Fitting a nanobody to a charged site on a lipocalin-like protein

The site on this lipocalin-like domain-containing protein from Pedobacter poses a problem of mixed charge. Its strands and loops carry many glutamates, interspersed with lysines and a few hydrophobic side chains. Water already solvates such a surface well, so a binder has to make up for the water it displaces while keeping like charges apart.

Target sequence: MKKTLLIIFVAIGIHAQAQNKSLDQKLIGKWKAISKIEIEKTNGEVSETEKELYKAGEKSYEFTKKNTVIISQGYGKHKEELPAFSQANKLFLGKDNKNKTPYIVSFGQGKVKLLKTETKTKKGKNIVETEEVILIQ

Starting nanobody: QVQLVESGGGLVRTGGSLRLSCAASGSILSVYPVKWYRQAPGLQREWIATIPRKGKTYYASSVEGRFTGSRENEETVYLYLNNLEPEDTAVYYCEVFDPETEKFYWGQGTQVTVSS

Modelled complex:
Amino acid sequence: MKKTLLIIFVAIGIHAQAQNKSLDQKLIGKWKAISKIEIEKTNGEVSETEKELYKAGEKSYEFTKKNTVIISQGYGKHKEELPAFSQANKLFLGKDNKNKTPYIVSFGQGKVKLLKTETKTKKGKNIVETEEVILIQ
Amino acid sequence: QVQLVESGGGLVRTGGSLRLSCAASGSILSVYPVKWYRQAPGLQREWIATIPRKGKTYYASSVEGRFTGSRENEETVYLYLNNLEPEDTAVYYCEVFDPETEKFYWGQGTQVTVSS
Repeated sequence: MKKTLLIIFVAIGIHAQAQNKSLDQKLIGKWKAISKIEIEKTNGEVSETEKELYKAGEKSYEFTKKNTVIISQGYGKHKEELPAFSQANKLFLGKDNKNKTPYIVSFGQGKVKLLKTETKTKKGKNIVETEEVILIQ
Repeated sequence: QVQLVESGGGLVRTGGSLRLSCAASGSILSVYPVKWYRQAPGLQREWIATIPRKGKTYYASSVEGRFTGSRENEETVYLYLNNLEPEDTAVYYCEVFDPETEKFYWGQGTQVTVSS
């Protein structure tokens, strides 16, 4: 009597989900935007300022568990969903966000502050641009 | 106090175009974001565009691709209305936030009427 040994190779496809980056869990959820302040300094002196206050329901940020942010503005009549991830206290937003200046994130008293500072040289002048966004839950 | 004046409204046929203007005293529009709203009869005022001092202009989905905001000089902000439909019939308002008074200001509005 001849026994035929059938060897079945089970190909176990290891689906390696390399989860490189994620959002800070403290950011997850929906936040109302209160204000945005933009300051430009030229050679150390304020050269431009813009301040925007948002009315109730006007603008919101929703950080999702899918590593995106939904930015709703115009009372929900304009929405964008952008990639987003955190690294320590830094928040990277937008397409190709690893090549962009991140926001520094600060939490306190039910508020989040997003602060971005960029420096560049234009026509021999030192330009420093600061953007501050205040969110509440 | 900020004084705002909207102008450029009128009667136009379906598919027509208009240019609305928002003017303010001094050069205040060159410094602050300008927002456009409209109010059709019997409806609530609807946001339609935000034109920041610098950067991207944002539109309500209902007008995106047809309406264009522009800052062509320091005294005036424009809203170009193209491919107008009867549903665009409304009074159009511009709004500015003045950070010195911390108040929002509106003009008297300009009427846009789109006929069949």

All structures and outcomes here come from computation, and none has been measured in the laboratory. Numbering is sequential along each chain rather than by an antibody scheme. Every step mutates the nanobody, starting from the best design so far.

The first step puts glycine in place of Glu95, in CDR3, and gives a large predicted loss. Glu95 forms a salt bridge with target Lys55, and the variant has no reliably modelled binding position. The missing charge is a likely cause, although glycine may also loosen the backbone. Glu95 stays.

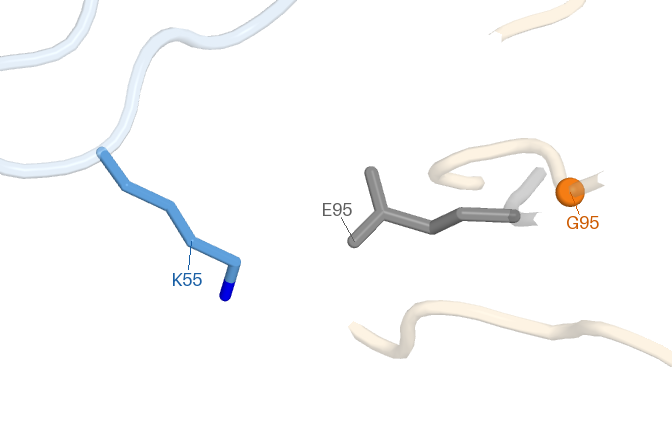
Glycine in place of Glu95 near target Lys55, with old side chains in gray, new ones in orange and target residues in blue throughout the close-ups. Here and below, any dashes link polar atoms that lie close in one sampled model; only those that persist from model to model count as bonds in the text.

With tyrosine in place of Lys35, in CDR1, predicted binding is greatly reduced. The lysine pairs with target Glu52 and Glu58, whereas the variant cannot be placed with confidence. A bulky neutral ring is presumably a poor substitute for a positive charge between carboxylates, and the starting design stands.

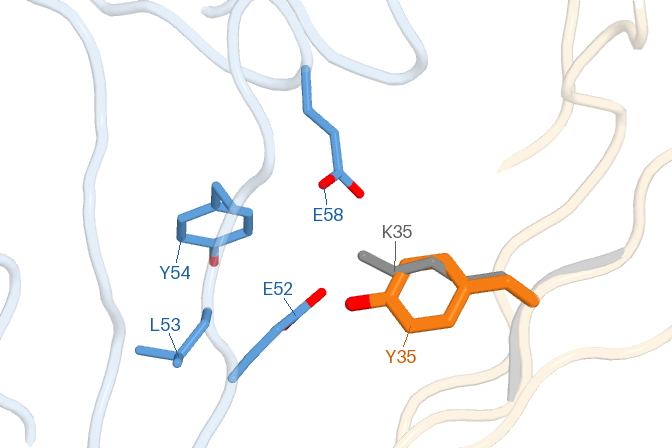
Tyrosine in place of Lys35, overlaid on the earlier pose beside target Glu52, Leu53, Tyr54 and Glu58.

Arginine in place of Lys54 and tryptophan in place of Tyr58, both in CDR2, give a predicted gain. Arg54 keeps the salt bridges to target Glu40 and Glu48 and adds packing against the latter. Trp58 covers target Gln73 and His78, as tyrosine does, and extends to Glu80. Binder Lys56 loses its salt bridge to that glutamate, and binder Arg53 its packing against target Glu50. The broader side chains may bury more surface, but neither can take the credit alone. Both are carried forward.

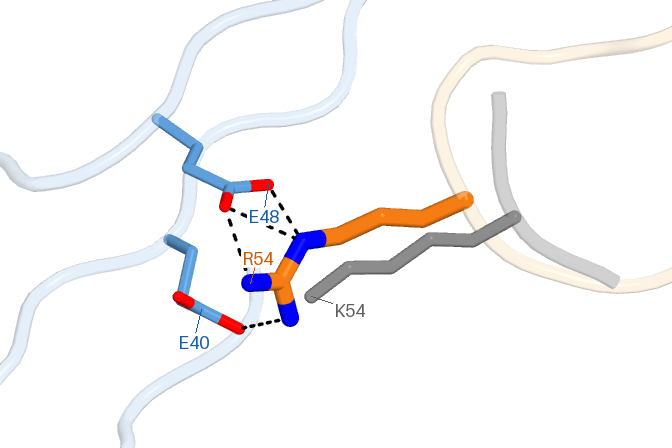
Arginine in place of Lys54, with target Glu40 and Glu48.

Next come arginine in place of Lys35 and alanine in place of Thr50, the latter in CDR2, and predicted binding is essentially unchanged. Arg35 preserves the salt bridges to target Glu52 and Glu58, shifting its packing from the former to the latter. Alanine gives up only a glancing contact with target Glu52. Either positive side chain seems to serve at position 35, but neither mutation is kept.

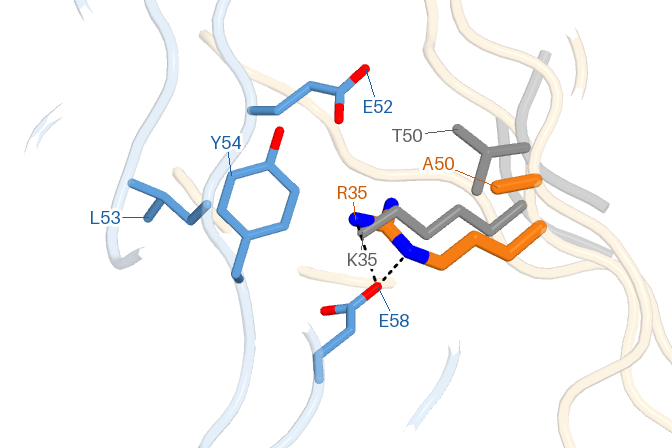
Arginine in place of Lys35 and alanine in place of Thr50, with target Glu52, Leu53, Tyr54 and Glu58.

Leucine in place of Phe97, in CDR3, improves predicted binding. The phenylalanine rests against target Leu53, while leucine contacts both Leu53 and Glu52. Binder Glu102 also gains a salt bridge to target Lys51 and packing against Leu53. The smaller hydrophobic side chain may let the loop settle closer to the strand, and Leu97 joins the best design so far.

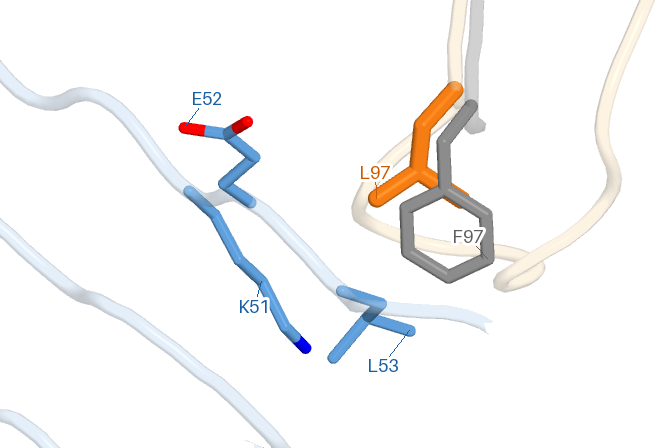
Leucine in place of Phe97, beside target Lys51, Glu52 and Leu53.

Lysine in place of Tyr32, in CDR1, together with tyrosine in place of Glu95 brings a large predicted loss. Tyr32 only grazes target Glu50, but Glu95 supplies the salt bridge to target Lys55, and no dependable pose emerges for the variant. The earlier glycine result points to the lost carboxylate, though Lys32 may contribute. Both mutations are dropped.

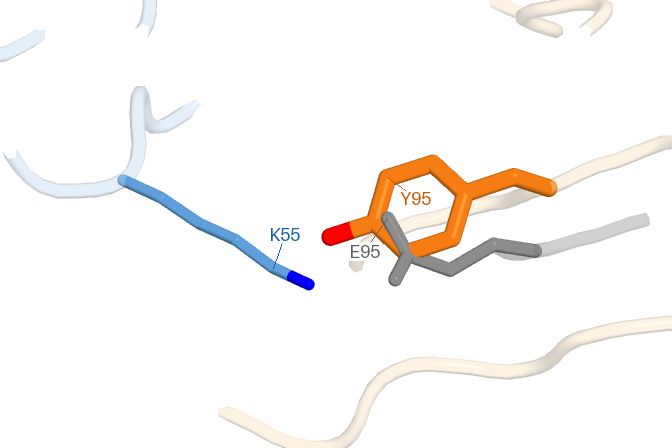
Tyrosine in place of Glu95, near target Lys55.

With aspartate in place of Leu97, predicted binding is sharply reduced. Packing against target Glu52 and Leu53 gives way to a negative charge close to target Glu58, and binder Glu102 loses its salt bridge to target Lys51. Repulsion probably compounds the loss of hydrophobic contact. Leu97 remains.

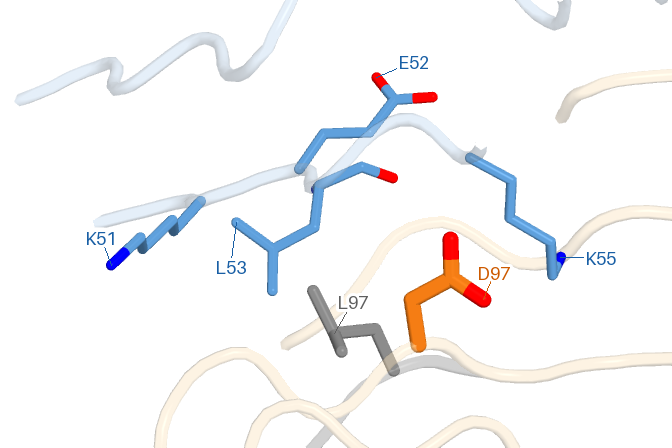
Aspartate in place of Leu97, with target Lys51, Glu52, Leu53 and Lys55.

Histidine in place of Phe104, in CDR3, gives a predicted loss. Phenylalanine spans target Leu53 and Lys55, whereas histidine meets only Lys55. Binder Leu97 also loses contact with target Glu52, and the salt bridge from binder Glu102 disappears. The more polar ring appears less suited to this patch and is not adopted.

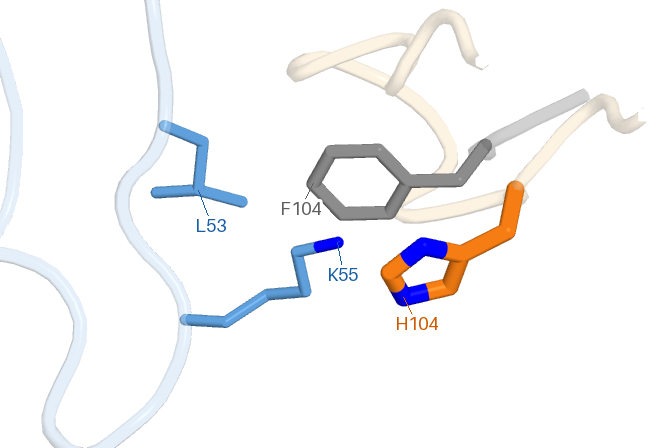
Histidine in place of Phe104, beside target Leu53 and Lys55.

A step with valine in place of Thr50 and leucine in place of Phe104 leaves predicted binding about level. Position 50 remains marginal, and Leu104 merely brushes target Lys55. Binder Leu97 and Glu102 lose contacts, while binder Lys35 gains packing against target Glu58 and binder Pro99 against target Leu53. The contacts do not clearly explain why this pair fares better than histidine, though nonpolar character at 104 may matter more than a ring. Neither mutation is kept.

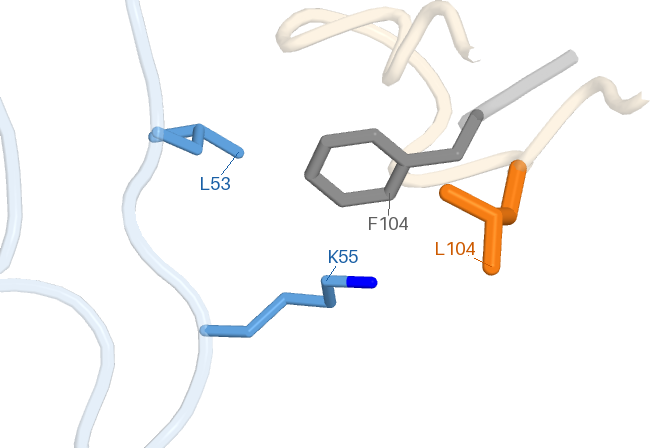
Leucine in place of Phe104, beside target Leu53 and Lys55.

Threonine in place of Tyr32 yields a predicted gain. Where tyrosine makes only slight contact with target Glu50, threonine hydrogen-bonds to the backbone of target Lys51. Binder Val31 gains a backbone-to-backbone hydrogen bond with the same residue, although binder Ser61 loses a hydrogen bond to the backbone of target Lys77. A short hydroxyl side chain plausibly lets CDR1 lie closer along the strand. Thr32 is carried forward.

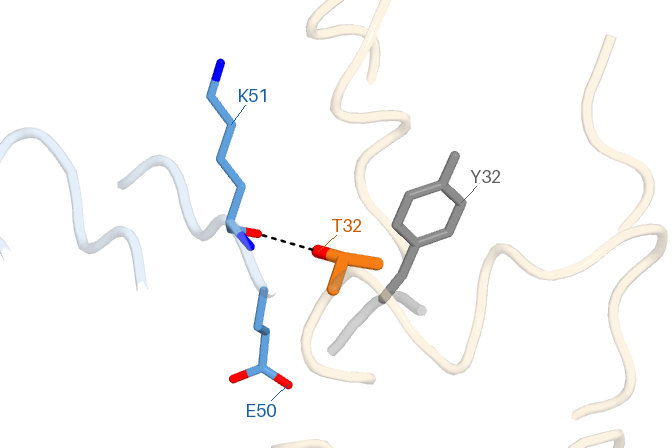
Threonine in place of Tyr32, with target Glu50 and Lys51.

Glutamate in place of Val31 and lysine in place of Arg54 make no appreciable difference to predicted binding. Position 31 keeps its bond to target Lys51, as might be expected of a main-chain interaction. Lys54 pairs with target Glu40 and Glu48 but misses Glu129, which arginine also reaches in the best design so far. That extra salt bridge seems dispensable, and the design stays as it is.

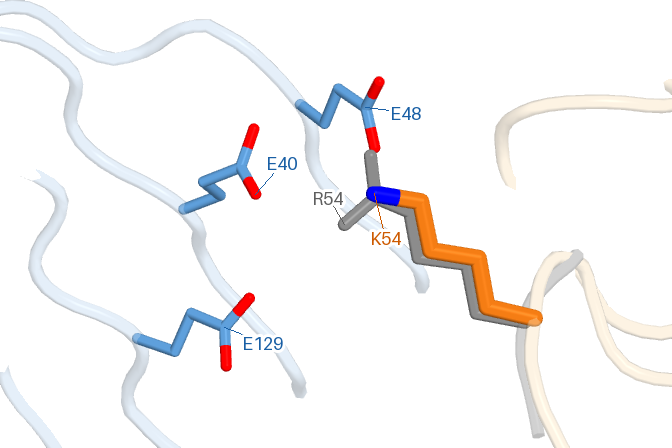
Lysine in place of Arg54, with target Glu40, Glu48 and Glu129.

With phenylalanine back in place of Leu97, predicted binding holds steady. Leucine now touches target Lys51, Glu52 and Leu53. The ring retains all but Glu52, and binder Glu102 loses its salt bridge and its packing against target Leu53. These contacts do not explain why undoing an earlier gain costs so little, but leucine's advantage may depend on its surroundings, which now include Thr32. Leu97 is retained.

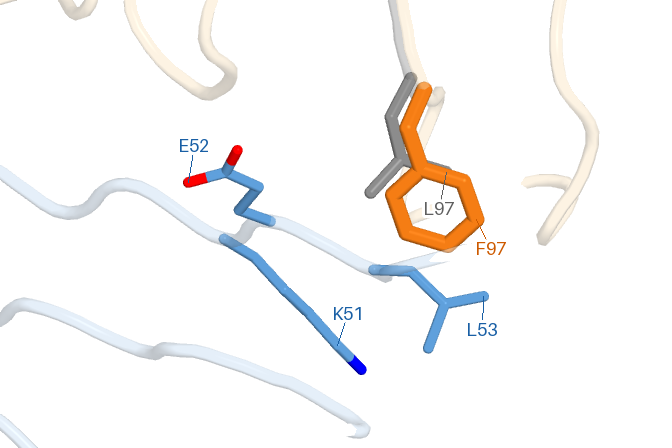
Phenylalanine in place of Leu97, beside target Lys51, Glu52 and Leu53.

Phenylalanine in place of Trp58 leaves predicted binding much the same. The smaller ring still lies against target Gln73 and His78 but no longer reaches Glu80, which pairs with binder Lys56 again. In the framework, Glu46 gains a salt bridge to target Lys77, and binder Trp47 meets target Tyr75. These contacts may offset the lost surface. Trp58 stays.

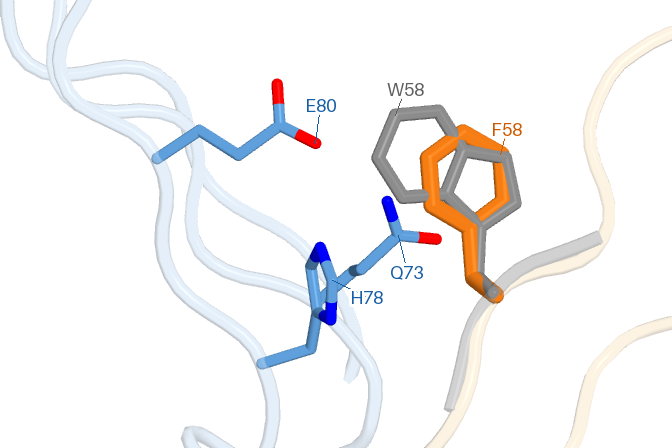
Phenylalanine in place of Trp58, with target Gln73, His78 and Glu80.

Threonine in place of Val31 with histidine in place of Arg54 produces neither a predicted gain nor a loss. The backbone bond at position 31 survives. His54 trades the salt bridges to target Glu40, Glu48 and Glu129 for a hydrogen bond and packing with Glu48, while binder Trp47 picks up target Tyr75. A full positive charge at 54 therefore appears optional, at least in this pairing. Neither mutation is adopted.

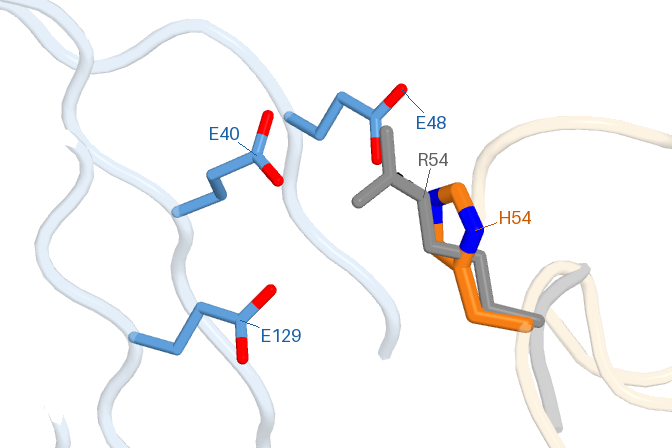
Histidine in place of Arg54, with target Glu40, Glu48 and Glu129.

Asparagine in place of Thr32 and valine in place of Glu102 reduce predicted binding. Asn32 only skims target Glu50 and Lys51, and the hydrogen bonds from binder positions 31 and 32 are gone. Val102 keeps contact with target Leu53 but cannot form the salt bridge to Lys51, and binder Leu97 loses its packing against target Lys51 and Glu52. Both CDR1 and CDR3 seem to loosen around that lysine, and the cost cannot be assigned to one mutation. Both are discarded.

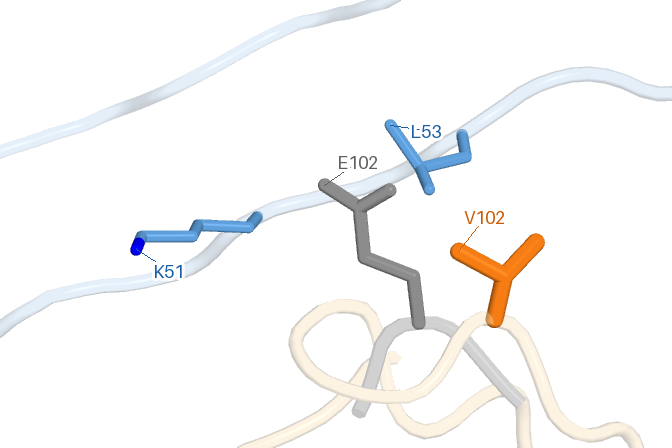
Valine in place of Glu102, beside target Lys51 and Leu53.

With asparagine in place of Lys35 and threonine in place of Leu97, predicted binding falls steeply. Lys35 supplies the salt bridges to target Glu52 and Glu58, and Leu97 lies against target Lys51, Glu52 and Leu53. The variant's position is too uncertain for new contacts to be assigned. The earlier tyrosine result suggests that losing the charge at 35 could be enough, though a smaller, more polar residue at 97 may add to the cost. Lys35 and Leu97 both remain.

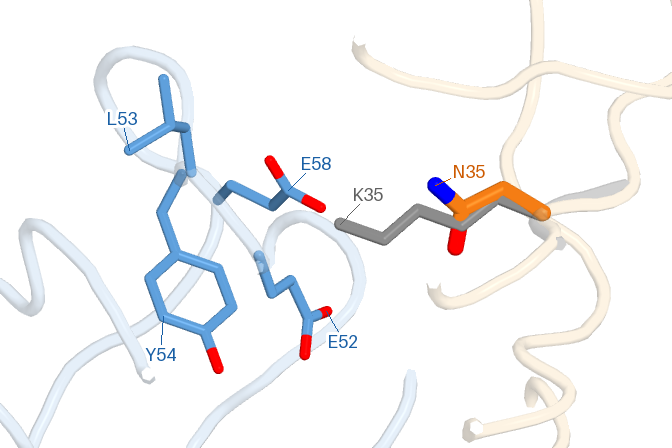
Asparagine in place of Lys35, overlaid on the earlier pose beside target Glu52, Leu53, Tyr54 and Glu58.

Glutamate in place of Thr32 with tyrosine in place of Arg54 results in a predicted loss. Glu32 still hydrogen-bonds to the backbone of target Lys51, but binder Val31 no longer does, and binder Lys35 loses packing against target Glu52. Binder Tyr54 replaces the salt bridges with a hydrogen bond and packing at target Glu48. Since histidine makes similar contacts without penalty, the disturbed CDR1 or the added negative charge may be responsible, though the mutations are not tested separately. Neither is kept.

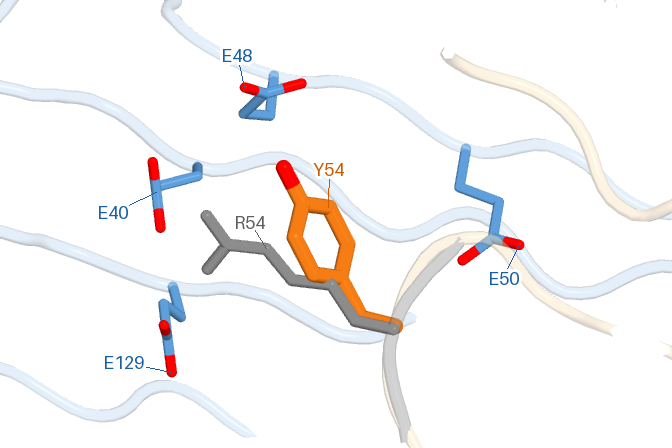
Tyrosine in place of Arg54, with target Glu40, Glu48, Glu50 and Glu129.

The best design overall differs from the start by Thr32, Arg54, Trp58 and Leu97. Together they give a large predicted gain, and the interface is modelled with confidence.

Final nanobody: QVQLVESGGGLVRTGGSLRLSCAASGSILSVTPVKWYRQAPGLQREWIATIPRRGKTWYASSVEGRFTGSRENEETVYLYLNNLEPEDTAVYYCEVLDPETEKFYWGQGTQVTVSS

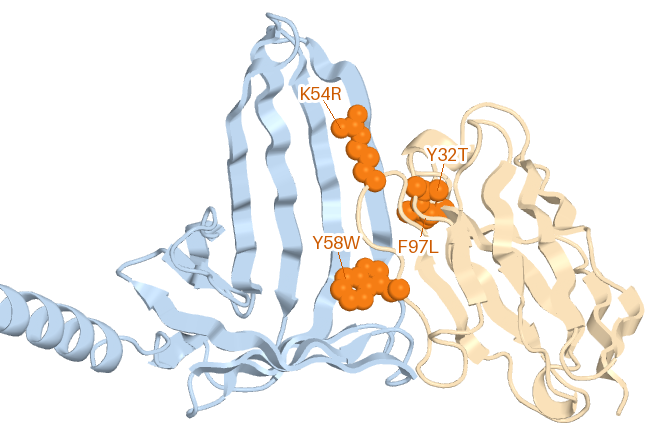
The whole final complex, with the target in pale blue, the nanobody in pale orange and the side chains that differ from the start as orange spheres.

Above all, the predictions favor a binder that matches the target's charges at two places: lysine or arginine at binder position 35, facing target Glu52 and Glu58, and glutamate at 95, facing target Lys55. They also favor hydrophobic side chains near target Leu53, with leucine or phenylalanine at binder positions 97 and 104. Threonine is the best residue tried at 32, where it and the main chain of position 31 hydrogen-bond to the backbone of target Lys51. Binder Glu102 pairs with that lysine, though its own contribution is not isolated.

In CDR2, Arg54 with Trp58 is a favored pair, but there is latitude: variants with lysine or histidine at 54, or phenylalanine at 58, fare about as well. The side chains at binder positions 31 and 50 also tolerate the changes tried. The mutations to avoid are neutral residues at 35 or 95, a negative charge at 97 and histidine at 104, along with combinations that break the backbone pairing between CDR1 and target Lys51.